# Design review of a minibinder for a Bacillales DUF3992 protein

The starting design was a three-helix minibinder of 72 residues, lying against the strands of a DUF3992 domain-containing protein from Bacillales.

Starting design: NFINKKQLKLIVKNIVEYNLKLVKDEEIKKELKEMFEEVLKEIDEQDEISKEFLNEVRSYFKEISKLVQLNQ

Target: MTCKNFNHSCPDRPQEETLTFSNCTPVSGSNPPTSLNTILHVDDEITAVVAFSLENTGDNDIHLTVTFSDGDPAFTNTVEVGSSLAGVFANVREITIHSDGSPITGIFKYQITYTFDV

The two are predicted to dock like this:
Amino acid sequence: MTCKNFNHSCPDRPQEETLTFSNCTPVSGSNPPTSLNTILHVDDEITAVVAFSLENTGDNDIHLTVTFSDGDPAFTNTVEVGSSLAGVFANVREITIHSDGSPITGIFKYQITYTFDV
Amino acid sequence: NFINKKQLKLIVKNIVEYNLKLVKDEEIKKELKEMFEEVLKEIDEQDEISKEFLNEVRSYFKEISKLVQLNQ
Repeated sequence: MTCKNFNHSCPDRPQEETLTFSNCTPVSGSNPPTSLNTILHVDDEITAVVAFSLENTGDNDIHLTVTFSDGDPAFTNTVEVGSSLAGVFANVREITIHSDGSPITGIFKYQITYTFDV
Repeated sequence: NFINKKQLKLIVKNIVEYNLKLVKDEEIKKELKEMFEEVLKEIDEQDEISKEFLNEVRSYFKEISKLVQLNQ
């Protein structure tokens, strides 16, 4: 049995509680926009980790952006037709999608986990 | 010193306001708003937020998710 300091290396941290909300929702963007559609937003005063997948169910590429509450550079990626993107991101502020002028359609599955320091 | 009431209210508000934008059915929106007000009142009634009370909040989250799924 290998124990990497389990008995004493677990720091005496304040006890954390978490709240988790999960859902699955269709998302879309209307043509012709290059406009951003916000598909998830986290209030400035809250800290959250988001696990998600976005499936592209439409006929056009989806451009996804994740912004962060701590000022890190945004994460950007393109979800090609017939593909999916999944990830886990800490300190999420906002997740948006947009197109290059064509309609986009997808399925967004997500889990938001809020953490609290004591 | 677990979660404080202000933080919990902000979390509940964030979830409810987000889901209100997704729901088109006015009766379901009314139900979500009523649940939101009930949860806020219950939070204010707590001296401290306990693990047992957080389980009640988790139950509200499940009901919100269910209502939204039925009405997307």

Helix 1 ran from the target's Phe116 past Ile46 and Tyr114 to Tyr110. Helix 3 followed the target strand bearing Leu19 and Phe21, while helix 2 stayed out of the interface. Salt bridges to the target's Glu17 and Glu45 bordered this largely hydrophobic surface.

All structures and changes in binding described here were predicted by computer, with nothing measured at the bench. Each mutant was made from, and compared with, the best design up to that point, called the baseline.

## 1. I3F/L8E/R58G

The I3F/L8E/R58G mutant ranked far worse and was dropped. Ile3 had rested on the target's Phe116, Leu8 had grazed its Leu19, and Arg58 had engaged its Glu17, Thr18 backbone and Leu19. The mutant could not be placed reliably. Glycine removes a side chain and tends to weaken helices, but any of the three replacements could have contributed.

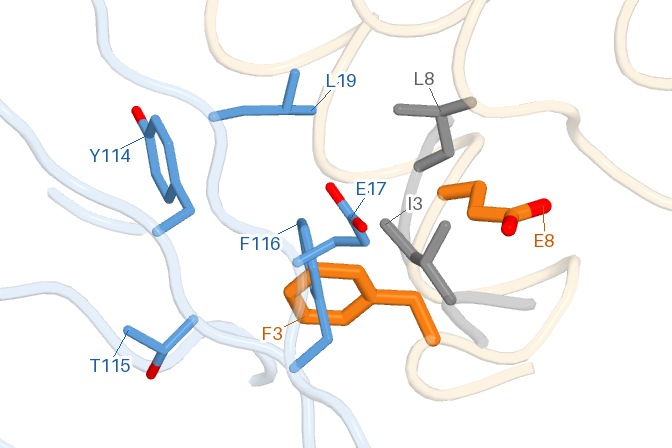
I3F and L8E laid onto the earlier pose, with old side chains gray, new ones orange and target residues, including Leu19 and Phe116, blue. These views use one predicted model apiece and draw its polar contacts as dashes; a bond that most other predictions lack is treated as absent in the text.

## 2. K6R/S65A

Predicted affinity rose with K6R/S65A, which became the baseline. Arg6 kept the salt bridge to the target's Glu45. Ala65 stayed against target Phe21 but gave up serine's hydrogen bond to the neighbouring Ser22 backbone. Alanine's preference for helices and nonpolar surroundings may have helped, although neither replacement was tested alone.

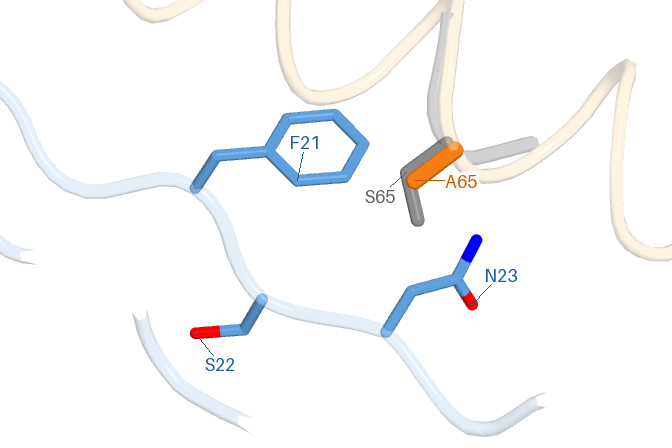
S65A beside target Phe21, Ser22 and Asn23.

## 3. Y18I

Y18I outperformed the baseline in silico and was carried forward. Tyr18 had touched the target's Ile39 and Tyr110 and hydrogen-bonded to the Ile39 backbone. Isoleucine lay against target Leu40 instead, and the binder's Lys21 reached target Thr38. The smaller side chain may have let helix 1 settle more favorably.

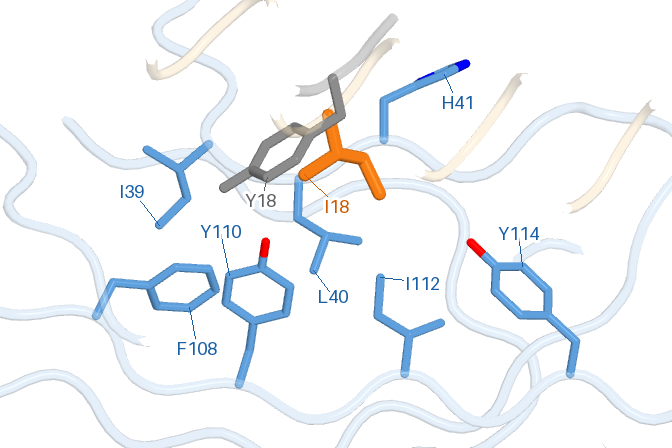
Y18I with target Ile39, Leu40 and Tyr110.

## 4. N19F/L54K

N19F/L54K was a much poorer predicted binder and was discarded. Asn19 had contacted the target's Phe21, and Leu54 its Glu17, Leu19 and Phe116. No dependable pose emerged for the mutant. A bulky ring might have crowded the interface, or lysine might have brought a charge into a mostly nonpolar patch.

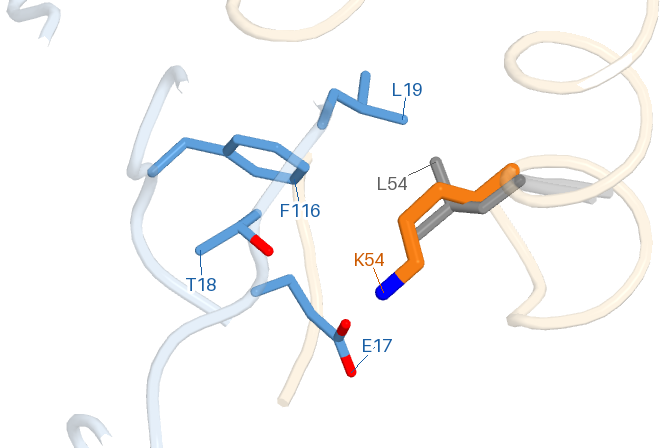
L54K laid onto the earlier pose, near target Glu17, Leu19 and Phe116.

## 5. F2V/R58F

With F2V/R58F, predicted affinity fell sharply, so the baseline stood. Binder position 2 only brushed the target with either side chain. Phe58 lay on the target's Leu19 and Thr20 but lacked arginine's hydrogen bond to the Thr18 backbone, a plausible though unproven cause of the loss.

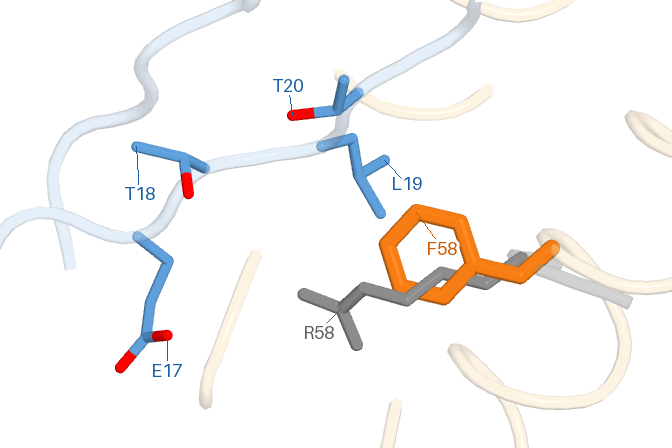
R58F along target Glu17, Thr18, Leu19 and Thr20.

## 6. Q69F

Q69F ranked about level with the baseline and was not kept. Glutamine's hydrogen bond to the target's Asn23 gave way to ring contact with its Cys3. The binder's Ala65 backbone bonded to Asn23 instead, perhaps offsetting the loss.

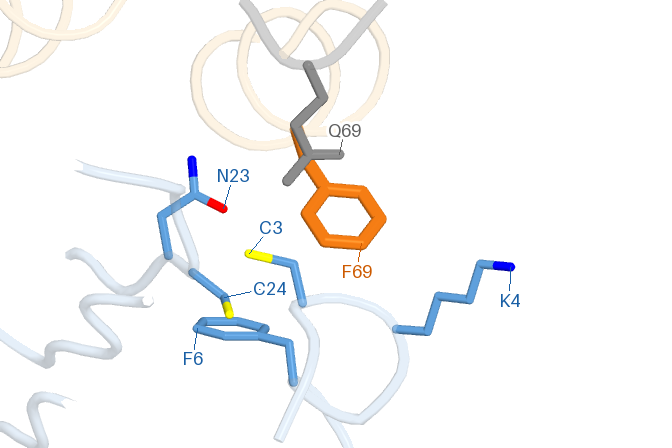
Q69F near target Cys3 and Asn23.

## 7. L8A/N19K

The L8A/N19K mutant underperformed badly in silico and was set aside. Leu8 had scarcely reached the target's Leu19, whereas Asn19 had sat on its Phe21. The new complex was too uncertain to interpret. This was the second large loss involving Asn19, suggesting a sensitive position, though both mutants carried another replacement.

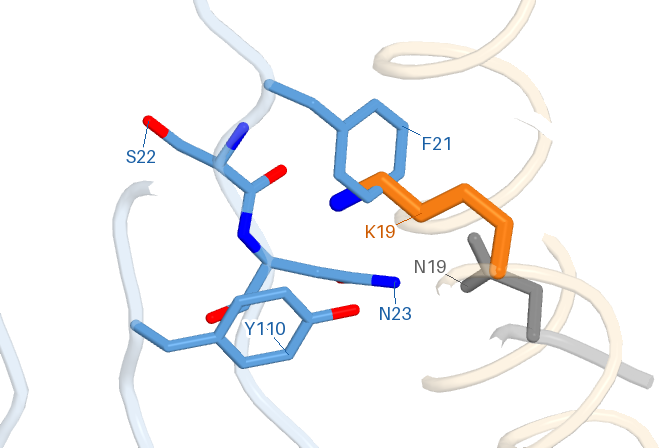
N19K laid onto the earlier pose, near target Phe21, Asn23 and Tyr110.

## 8. I18L

Predicted affinity was lower for I18L, and isoleucine stayed. Leucine contacted the target's Tyr110 in place of Leu40, and the binder's Lys21 no longer rested on target Thr38. Since the two side chains are equal in size, the position of the branch probably mattered.

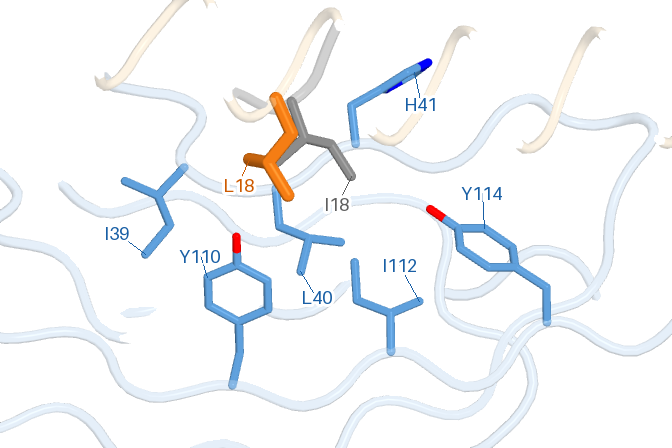
I18L with target Leu40 and Tyr110.

## 9. F61Y

F61Y ranked far below the baseline and was rejected. Phe61 had spanned the target's Leu19 and Phe21, but tyrosine shifted to Thr20 and Phe21, and the binder's Ile11 lost contact with target Ile46. The only chemical difference was a hydroxyl, which this hydrophobic site presumably could not accommodate.

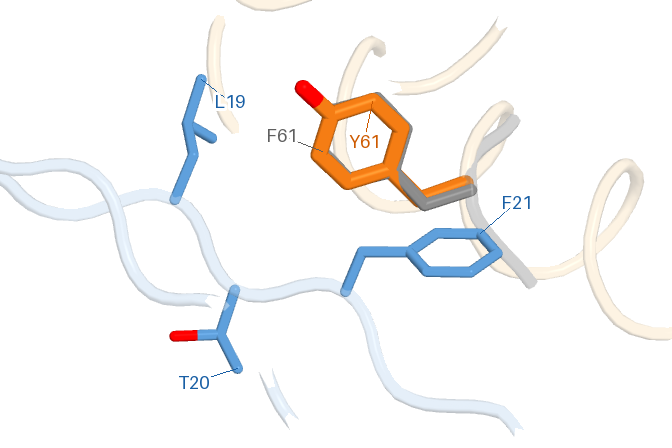
F61Y against target Leu19, Thr20 and Phe21.

## 10. Q7K/K62E

Q7K/K62E gave a better predicted binder and became the baseline. Lys7 kept glutamine's contact with the target's Phe116 and added a hydrogen bond to its Thr115 backbone. Binder position 62 had no lasting target contact before or after. The contacts point toward Lys7, but an indirect contribution from Glu62 remains possible.

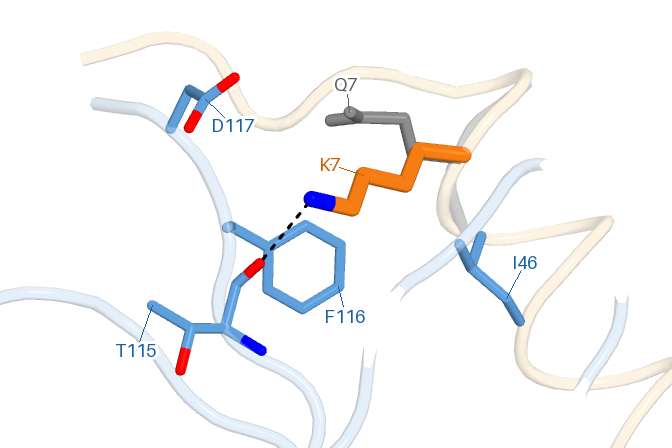
Q7K near target Ile46, Thr115 and Phe116.

## 11. I15V/L22Q

I15V/L22Q left predicted affinity essentially unchanged, and the baseline stood. Valine preserved isoleucine's contacts with the target's Phe21 and Tyr114. Gln22 touched target Thr25, as leucine had, and added a hydrogen bond to Tyr110. Meanwhile the binder's Lys7 lost its bond to target Thr115, so gains and losses may have cancelled.

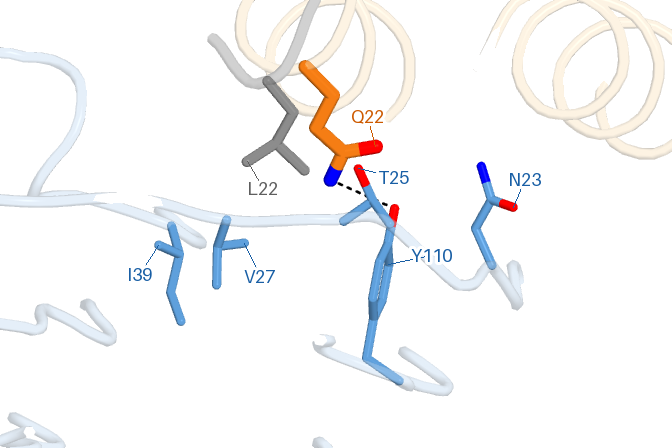
L22Q beside target Thr25 and Tyr110.

## 12. N4A/I15V/L22Q

The N4A/I15V/L22Q mutant ranked better, and all three replacements were carried forward. Asn4 had hardly touched the target's Phe116, whereas Ala4 sat against its Val118. Val15 and Gln22 made the same contacts as in mutant 11. The binder's Lys7 now bonded to the target's Glu45 backbone, and Ile11 regained target Ile46.

Only N4A separated this mutant from the previous one, so it accounts for the gain in this background. A small nonpolar side chain may have seated the start of helix 1 more snugly.

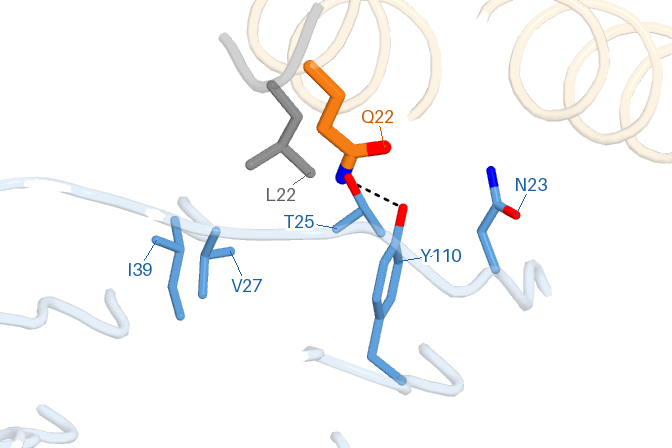
L22Q with target Asn23, Thr25 and Tyr110.

## 13. L32I/K51Q

L32I/K51Q performed much like the baseline in silico and was not adopted. Binder position 32, in helix 2, remained off the interface. Gln51 hydrogen-bonded to the target's Glu17, which lysine had by then only grazed, but the bond brought no evident benefit.

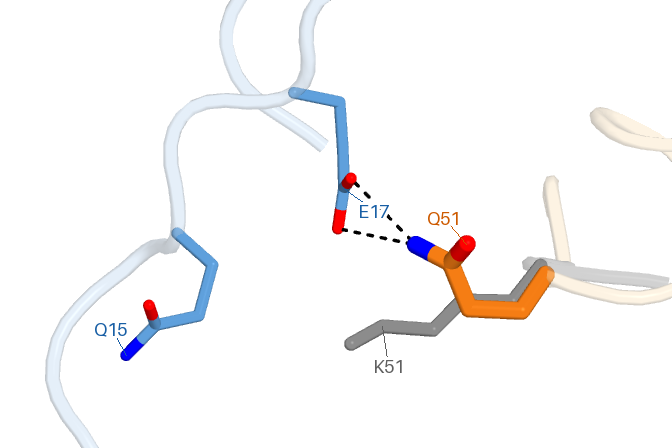
K51Q near target Gln15 and Glu17.

## 14. I11L/V15S

Predicted affinity fell steeply with I11L/V15S, which was dropped. Leu11 retained isoleucine's contacts with the target's Ile46, Tyr114 and Phe116. Ser15, however, nearly lost the target's Phe21 and Tyr114, and the binder's Ala4, Leu8 and Val57 also lost packing. A small polar group between two aromatic rings is the likelier cause, though leucine's different shape cannot be excluded.

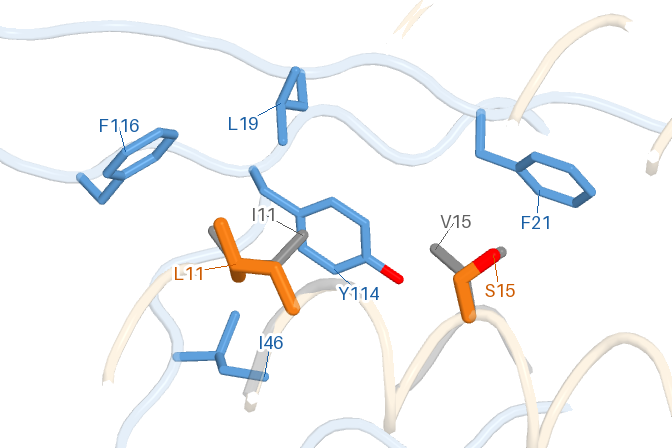
I11L and V15S among target Phe21, Ile46, Tyr114 and Phe116.

## 15. F2N/S50T/N71D

The ranking hardly moved with F2N/S50T/N71D, and the baseline was retained. None of these binder positions held a consistent target contact before or after replacement, which fits the neutral result.

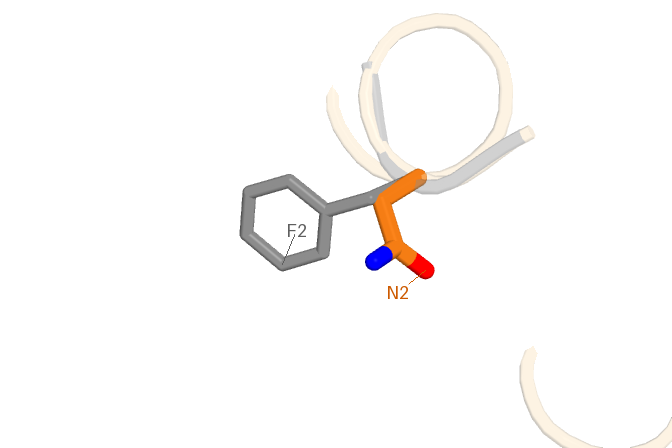
F2N, with no target residue close enough to draw.

## 16. K51Q

K51Q alone was a comparable predicted binder and was not kept. As in mutant 13, a marginal contact with the target's Glu17 became a hydrogen bond. Such a bond at the rim may be worth little more than the bonds to water it displaces.

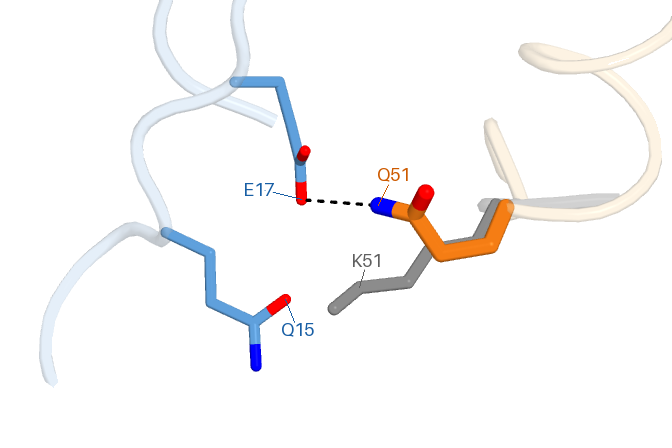
K51Q beside target Gln15 and Glu17.

## 17. K30Q

Predicted affinity held steady with K30Q, leaving the baseline in place. Neither lysine nor glutamine engaged the target from this helix 2 position, and the charge appeared dispensable.

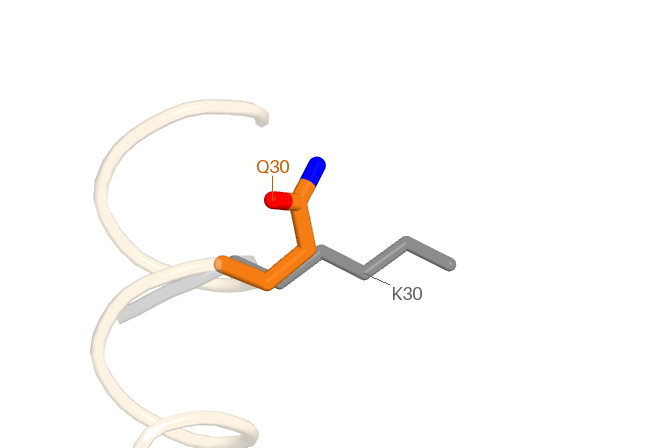
K30Q, with no target residue within drawing range.

## 18. F2N

F2N on its own ranked about the same and was not adopted. Neither side chain had a stable target contact, although the binder's Ala4 lost its packing against target Val118. This tolerance at position 2 makes R58F the likelier source of the loss in mutant 5.

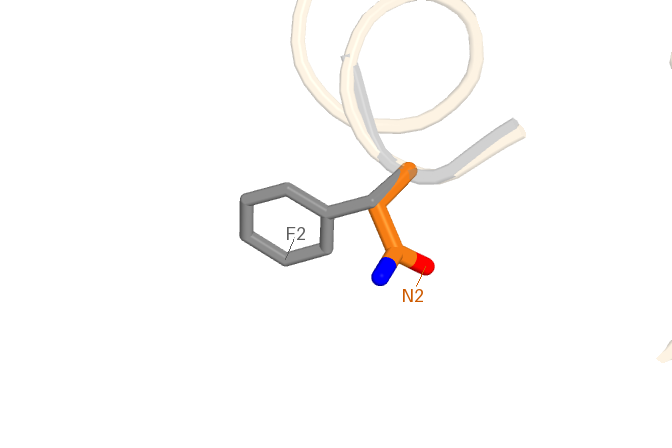
F2N, with no target residue near enough to show.

## The final design and what the target favors

The best design was mutant 12, which carried N4A/K6R/Q7K/I15V/Y18I/L22Q/S65A. It ranked far better than the start, and its interface was predicted with confidence.

Final design: NFIAKRKLKLIVKNVVEINLKQVKDEEIKKELKEMFEEVLKEIDEQDEISKEFLNEVRSYFEEIAKLVQLNQ

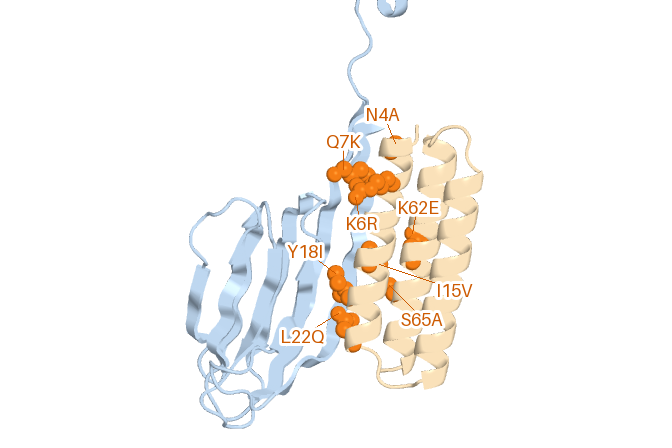
The final complex, with the target pale blue, the binder pale orange and side chains that differ from the start as orange spheres.

The predictions favor a nonpolar centre over the target's Leu19, Phe21, Ile46, Tyr114 and Phe116. The binder supplied it with Leu8, Leu10, Ile11 and Val15 on helix 1, and Leu54, Val57, Phe61, Ile64 and Ala65 on helix 3. The clearest preferences were phenylalanine over tyrosine at binder position 61, isoleucine over tyrosine or leucine at 18, and alanine over asparagine at 4. Position 15 accepted isoleucine or valine.

Around that centre, the predictions favor polar side chains that reach the target's backbone while also packing against it. The binder's Lys7, Asn14, Lys21 and Arg58 bonded to the backbone of target Glu45, His41, Thr38 and Thr18, respectively. Arg6 paired with target Glu45, and Asn19 and Gln69 with target Asn23. An extra hydrogen bond did not ensure a gain, as Gln51 showed.

The predictions argue against adding polarity to the centre, most clearly at binder position 61 and probably at 15 and 54. Asn19 and Arg58 are best retained, since every mutant that replaced either ranked far worse, albeit always alongside other replacements. Binder positions 2, 30, 32, 50 and 71 appear to leave room for variation, with little gain in predicted affinity to be expected.